# Nanobody designs against a RelE/StbE family toxin

The target was a type II toxin-antitoxin system mRNA interferase toxin of the RelE/StbE family, from unclassified Bacteroidota.

Target sequence: MFQLVFTNKFKKDVKLLQKRGYDMTVLKNAILLLEENGTLSHSYKSHKLSGDYSGYWEAHLKPDWLMVWKYLEMEHEIWLTRTGTHADLF

Starting nanobody, numbered sequentially: QVQLVESGGGLVQAGGSLRLSCAASGISFPLLFMAWYRQDPGKQRALVARISLLGSAIYDDSVKGRFTISRDNAKNTVHLQMNSLKPEDTAVYYCNAFSFQLQEEYWGQGTQVTVSS

In silico complex, binder last:
């Protein structure tokens, strides 16, 4: 049982992508699946990040559209931290 | 302007049932999440149950098997069927929702539930 938390940075990222005209049904569907299953399937190429981003997960919503989250196991929460292009995030 | 309006609270005997309802107005698309929180005297608001747009529900352990959350996506309404009520369930219950399109969280004004022994 994991409760999603929308961070302020994630909310700002979403508004930026809306302004750019991205298909927001893509992101909404990924969020709903992450909440329901606690993870995303292989089709999203989800994986753990390393280095400065150790503890974070990323998925590819499109080839240059990422979603980044982390698990807070003690709180039973998933924090949605970032979404956007590789250039936006890294 | 989005508003959440709760109904269905009140006084009930232990072992009884109540059904809470919450309707969202000022929004024309389904809300991504709808939820019920409760606030015990002297404590912070705590999640009771949440239901996603897809109908997936999560419950606090203290209410599992007794409470059922449901929603009507077309009307943006959420319900909490509360069965086998205990005095410990006495609290103010708040409707909560999150809009994906607006990236905003909304709260109702709360409805009192009182369970007498």

All structures and binding outcomes here were predicted by computation, and none came from an experiment.

## 1. Ser52 and Phe100

The first design put arginine in place of both Ser52 (CDR2) and Phe100 (CDR3). The serine had grazed the target's Leu32 and Glu35, while the phenylalanine lay against its Met24, Leu27, Lys28 and Ile31. Per the model, the pair probably impaired recognition severely. No reliable pose emerged. A positive charge seemed ill suited to the largely hydrophobic patch under position 100, but either mutation could have been responsible.

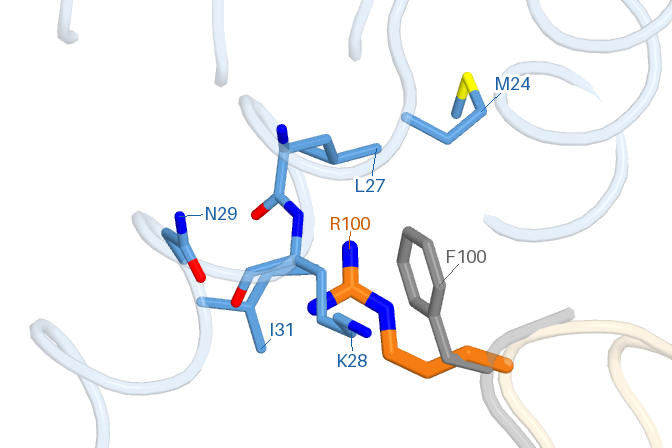
Arginine in place of Phe100, overlaid on the parent's pose by target Met24, Leu27, Lys28 and Ile31 (old side chain gray, new orange, target blue). Throughout, dashed lines are the polar contacts of just the one model drawn; the description keeps to bonds found in a majority of the models.

## 2. Leu32 and Phe33

In CDR1, tryptophan went in place of Leu32, which had contacted the target's Lys28 and Leu32, and tyrosine in place of Phe33, which had rested on its Leu4, Phe6 and Glu35. There was reason to expect much weaker binding. The binder could not be placed with confidence, perhaps because one or both larger side chains crowded the interface.

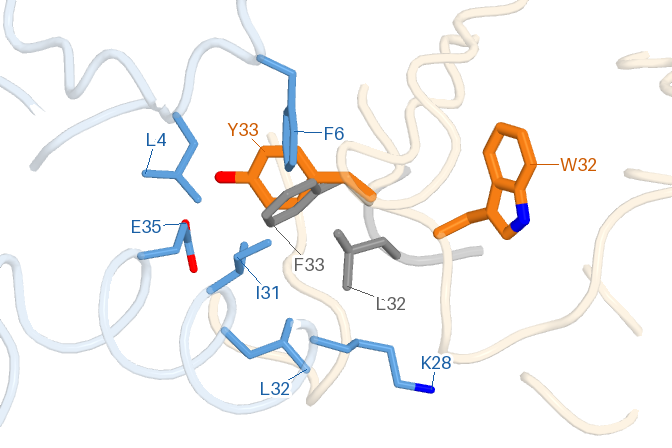
Trp32 and Tyr33 overlaid on the parent's pose, near target Leu4, Phe6, Lys28, Leu32 and Glu35.

## 3. Leu102

This design had valine in place of Leu102, a CDR3 residue that only brushed the target's Lys15. Upon this mutation, the complex was predicted to form less readily. Valine kept the same faint contact, so the contacts did not explain the loss.

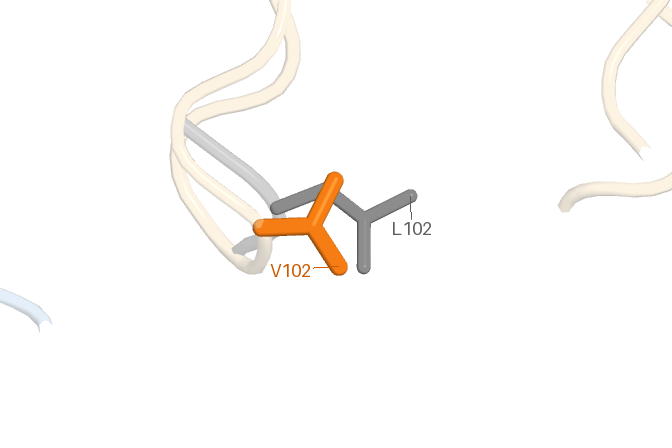
Valine in place of Leu102, with no target residue close enough to draw.

## 4. Tyr59

Proline was put in place of Tyr59, a CDR2 residue without lasting target contact. The target was expected to find this binder a far looser partner. No dependable pose was found. Proline lacks a backbone NH and may have distorted the strand carrying neighbouring Ile58, which lay against the target's Met1 and Gln3.

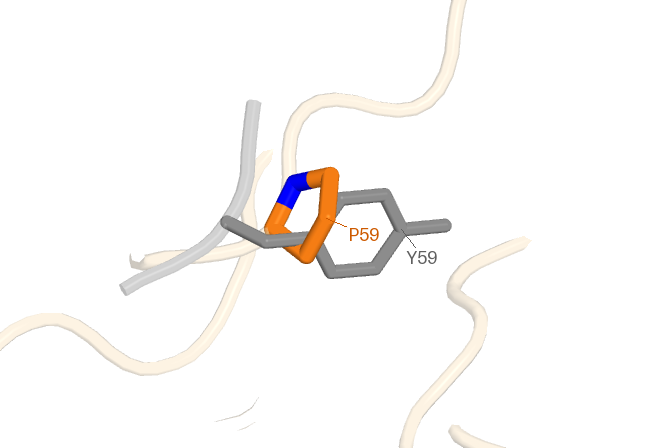
Proline in place of Tyr59, overlaid on the parent's pose, with no target residue nearby.

## 5. Leu102

Serine went in place of Leu102, at its glancing contact with the target's Lys15. Following this mutation, modelled binding was much weaker. The contact itself persisted. Since serine fared worse than valine, a large hydrophobic residue here may have supported the shape of CDR3.

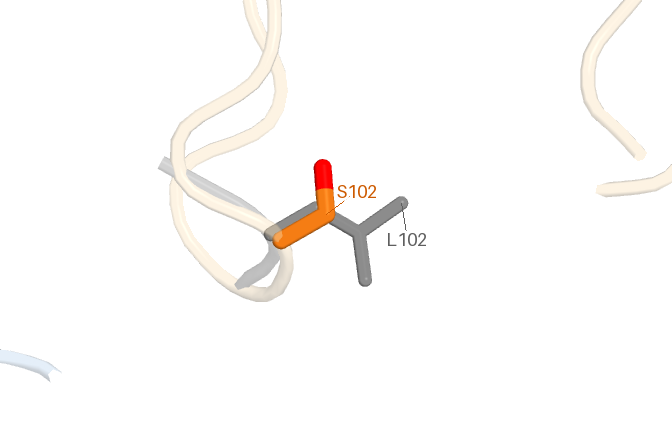
Serine in place of Leu102, with no target residue within drawing range.

## 6. Ser52

This design carried glycine in place of Ser52, which had lightly touched the target's Leu32 and Glu35. Per the model, glycine probably did great harm to recognition. The pose became uncertain. Such faint contacts hardly accounted for this, and glycine may instead have made CDR2 too flexible.

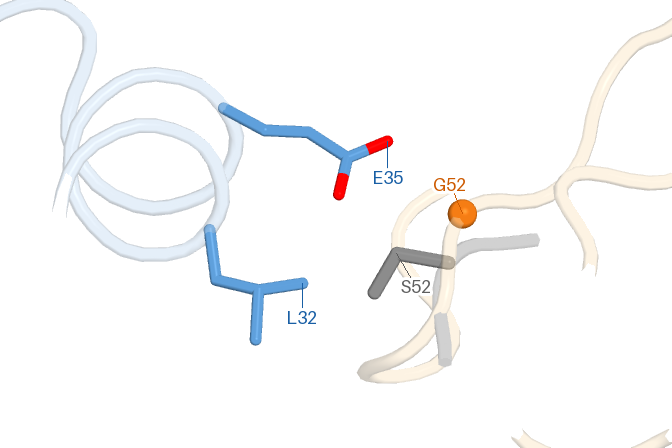
Glycine in place of Ser52, beside target Leu32 and Glu35.

## 7. Phe100

Leucine was tried in place of Phe100, whose ring covered the target's Met24, Leu27, Lys28 and Ile31. There was reason to expect that this made binding far weaker. No convincing pose remained. Hydrophobicity alone was apparently insufficient, and the patch probably needed the broad face of a ring.

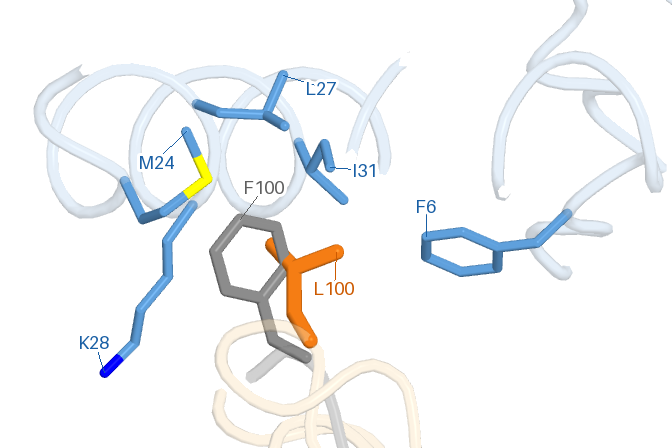
Leucine in place of Phe100, among target Phe6, Met24, Leu27, Lys28 and Ile31.

## 8. Ser28 and Gln101

Threonine went in place of Ser28 (CDR1), which had no steady contact, and glutamate in place of Gln101 (CDR3), whose backbone hydrogen-bonded to the target's Gln18. Upon these mutations, the modelled complex formed more readily, and this design became the parent. Glu101 kept the backbone bond and added a salt bridge to the target's Lys28, while Thr28 stayed clear of the target. The charge pair was the likelier cause, although neither mutation was tested alone.

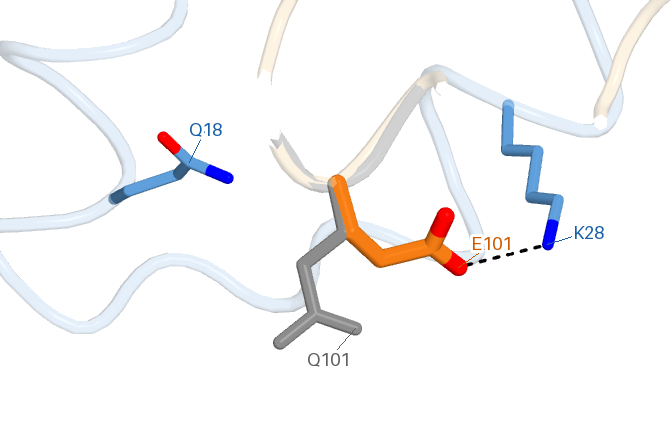
Glutamate in place of Gln101, with target Gln18 and Lys28.

## 9. Phe100

The new parent received serine in place of Phe100, on the target's patch of Met24, Leu27, Lys28 and Ile31. The prediction was that the target would find it a much looser partner. It had no trustworthy pose. A small polar side chain presumably left the patch uncovered, consistent with the need for a ring.

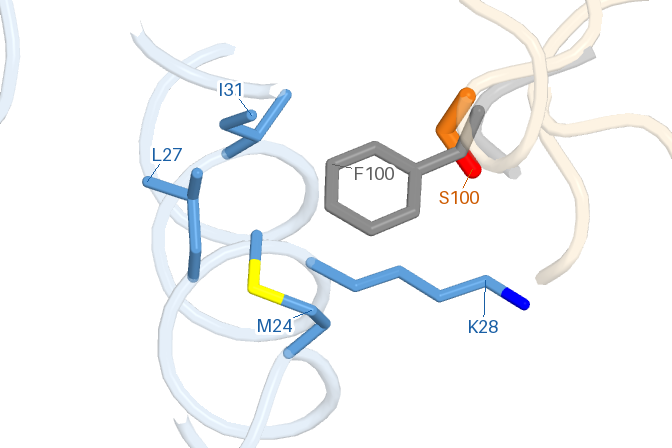
Serine in place of Phe100, overlaid on the parent's pose by target Met24, Leu27, Lys28 and Ile31.

## 10. Phe29 and Phe33

In CDR1, glutamate went in place of Phe29, which had no regular target contact, and tyrosine in place of Phe33, which in this parent met the target's Phe6 and Glu35. Following these mutations, the binder was predicted to bind more weakly. Neither new residue held a contact, and the binder's framework Tyr37 lost its hydrogen bond to the target's Gln3. The added hydroxyl may have fitted poorly, or losing Phe29 may have unsettled the loop.

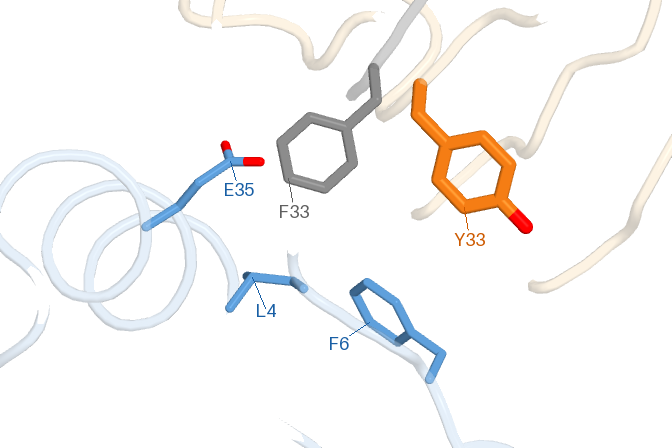
Tyrosine in place of Phe33, near target Leu4, Phe6 and Glu35.

## 11. Leu54 and Ser56

In CDR2, this design had arginine in place of Leu54, which leaned on the target's Leu32, and glycine in place of Ser56, which skimmed its Met1 and Glu36. Per the model, the pair probably left recognition about as it was, and the parent was retained. Arg54 still lay against the target's Leu32 and formed a salt bridge with its Glu36, while Gly56 lost contact. A gain and a loss may have cancelled.

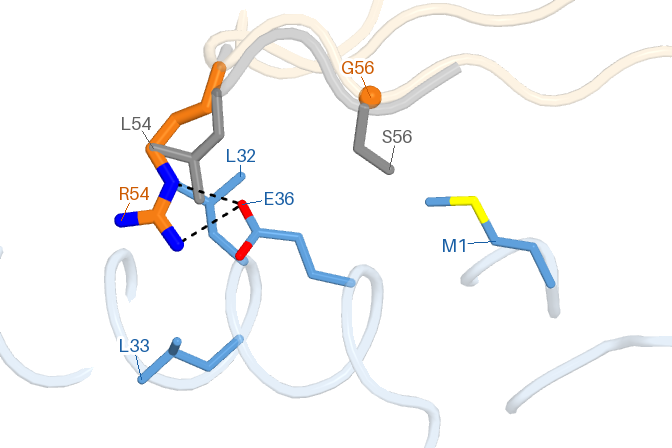
Arginine in place of Leu54 and glycine in place of Ser56, with target Met1, Leu32, Leu33 and Glu36.

## 12. Leu54

Aspartate was put in place of Leu54, which sat against the target's Leu32. There was reason to expect considerably weaker binding. Asp54 gave up that contact and brought a negative charge close to the target's Glu36, so repulsion was the likely cause.

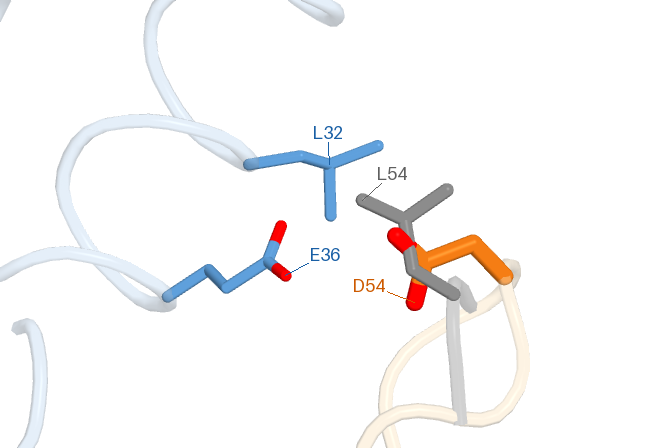
Aspartate in place of Leu54, with target Leu32 and Glu36.

## 13. Leu32

Valine went in place of the binder's Leu32, which in this parent touched the target's Phe6, Lys28 and Leu32. With this mutation, the computed complex formed less readily. Valine kept the latter two contacts but lost Phe6, probably because it was too short.

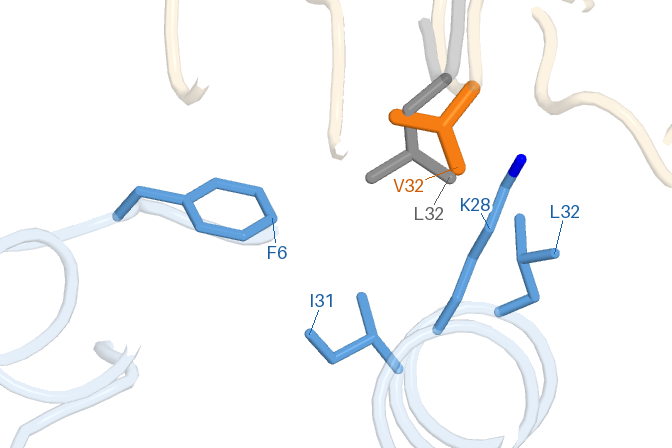
Valine in place of binder Leu32, facing target Phe6, Lys28, Ile31 and Leu32.

## 14. Leu53

This design had alanine in place of Leu53, a CDR2 residue in slight contact with the target's Lys28 and Leu32. The target was expected to find it a looser partner. Alanine only grazed the target's Leu32, suggesting that leucine's bulk had helped cover the interface edge or support the loop.

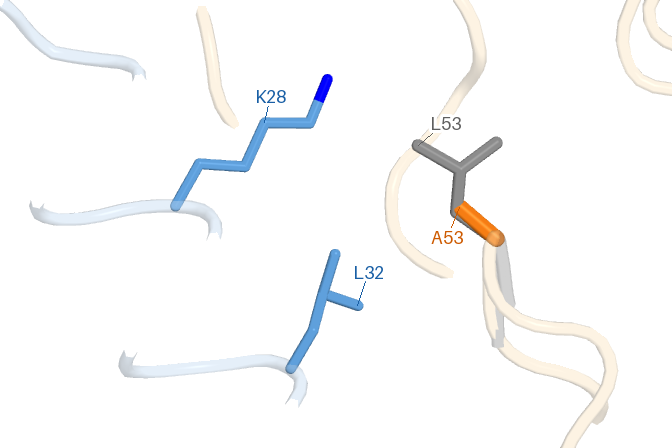
Alanine in place of Leu53, near target Lys28 and Leu32.

## 15. Arg50 and Glu101

Valine went in place of Arg50 (CDR2), and leucine in place of Glu101. The arginine had lain against the target's Gln3, hydrogen-bonded to its Leu4 backbone and paired with its Glu35. The glutamate had engaged the target's Gln18 and Lys28. Following these mutations, predicted binding was far weaker. No pose was well supported. Removing two salt bridges was a plausible cause, but the effects could not be separated.

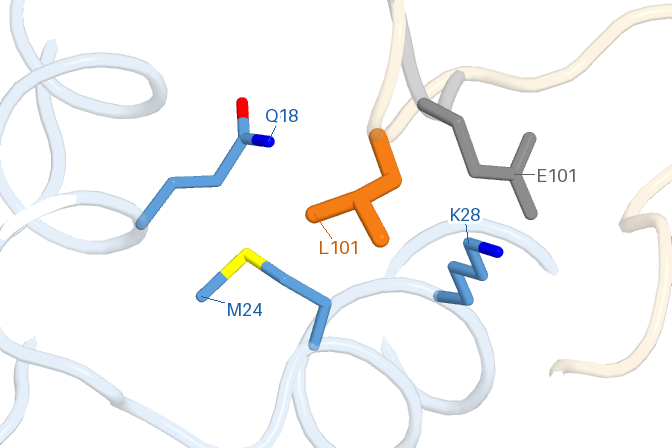
Leucine in place of Glu101, near target Gln18, Met24 and Lys28.

## 16. Leu54

Serine was tried in place of Leu54, at its contact with the target's Leu32. Per the model, this probably left recognition intact, and the parent stayed. Ser54 just reached the target's Leu32 and Glu36, and the binder's Arg50 lost its salt bridge to the target's Glu35. Neither that bridge nor close packing at position 54 appeared essential.

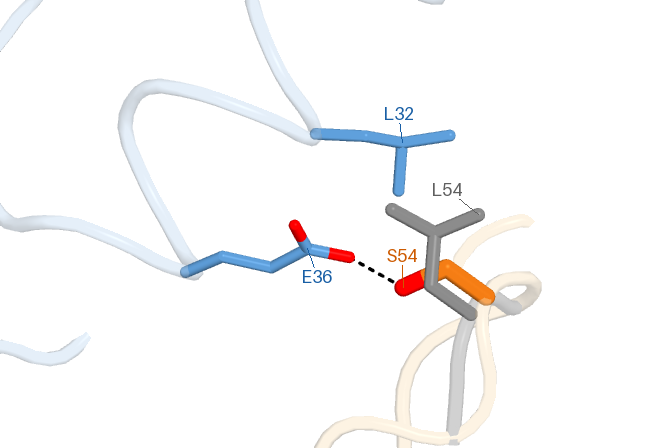
Serine in place of Leu54, with target Leu32 and Glu36.

## 17. Leu54

Arginine alone went in place of Leu54, against the target's Leu32. There was reason to expect stronger binding, and the mutation was kept. Arg54 preserved that contact and formed a salt bridge with the target's Glu36, while the binder's Ser56 gained a hydrogen bond to the target's Glu35. Glycine could not make that side-chain bond, which may explain why design 11 brought no gain.

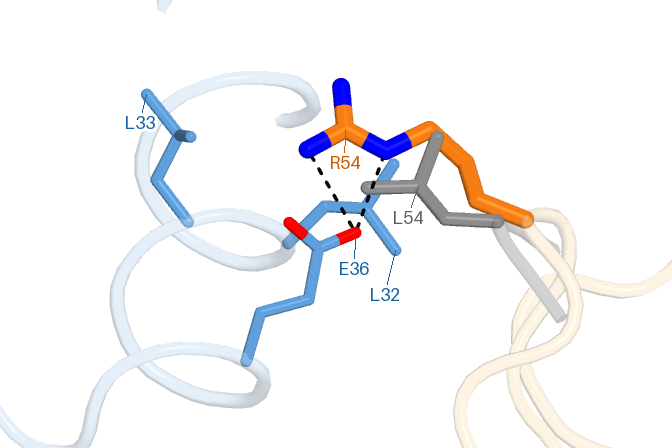
Arginine in place of Leu54, with target Leu32, Leu33 and Glu36.

## What the predictions favored

Design 17 was the best overall, carrying threonine in place of Ser28, arginine in place of Leu54 and glutamate in place of Gln101. Its modelled interface was confident, and its predicted binding was far better than the starting nanobody's.

Final sequence: QVQLVESGGGLVQAGGSLRLSCAASGITFPLLFMAWYRQDPGKQRALVARISLRGSAIYDDSVKGRFTISRDNAKNTVHLQMNSLKPEDTAVYYCNAFSFELQEEYWGQGTQVTVSS

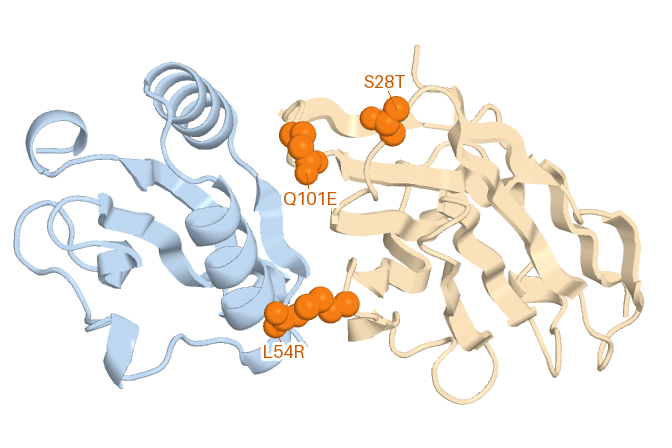
The final complex, with the target pale blue, the binder pale orange and the mutated side chains as orange spheres.

The predictions favored a hydrophobic centre, with the binder's Phe100 on the target's Met24, Leu27, Lys28 and Ile31, Phe33 on its Leu4 and Phe6, and leucine at position 32 on its Leu32. The binder's Tyr37, Arg50 and Ile58 held the target's N-terminal residues, and Phe98 and Gln103 met the region from Phe6 to Lys15, although of these only Arg50 was varied.

Around that centre, the predictions favored complementary charges: binder Glu101 opposite target Lys28, and binder Arg54 opposite target Glu36, with Ser56 retained to reach target Glu35. They disfavored an acid at binder position 54, nonaromatic residues at 100, smaller side chains at 32, 53 and 102, glycine at 52 and proline at 59. Both designs containing Tyr33 also fared worse, though each carried a second mutation.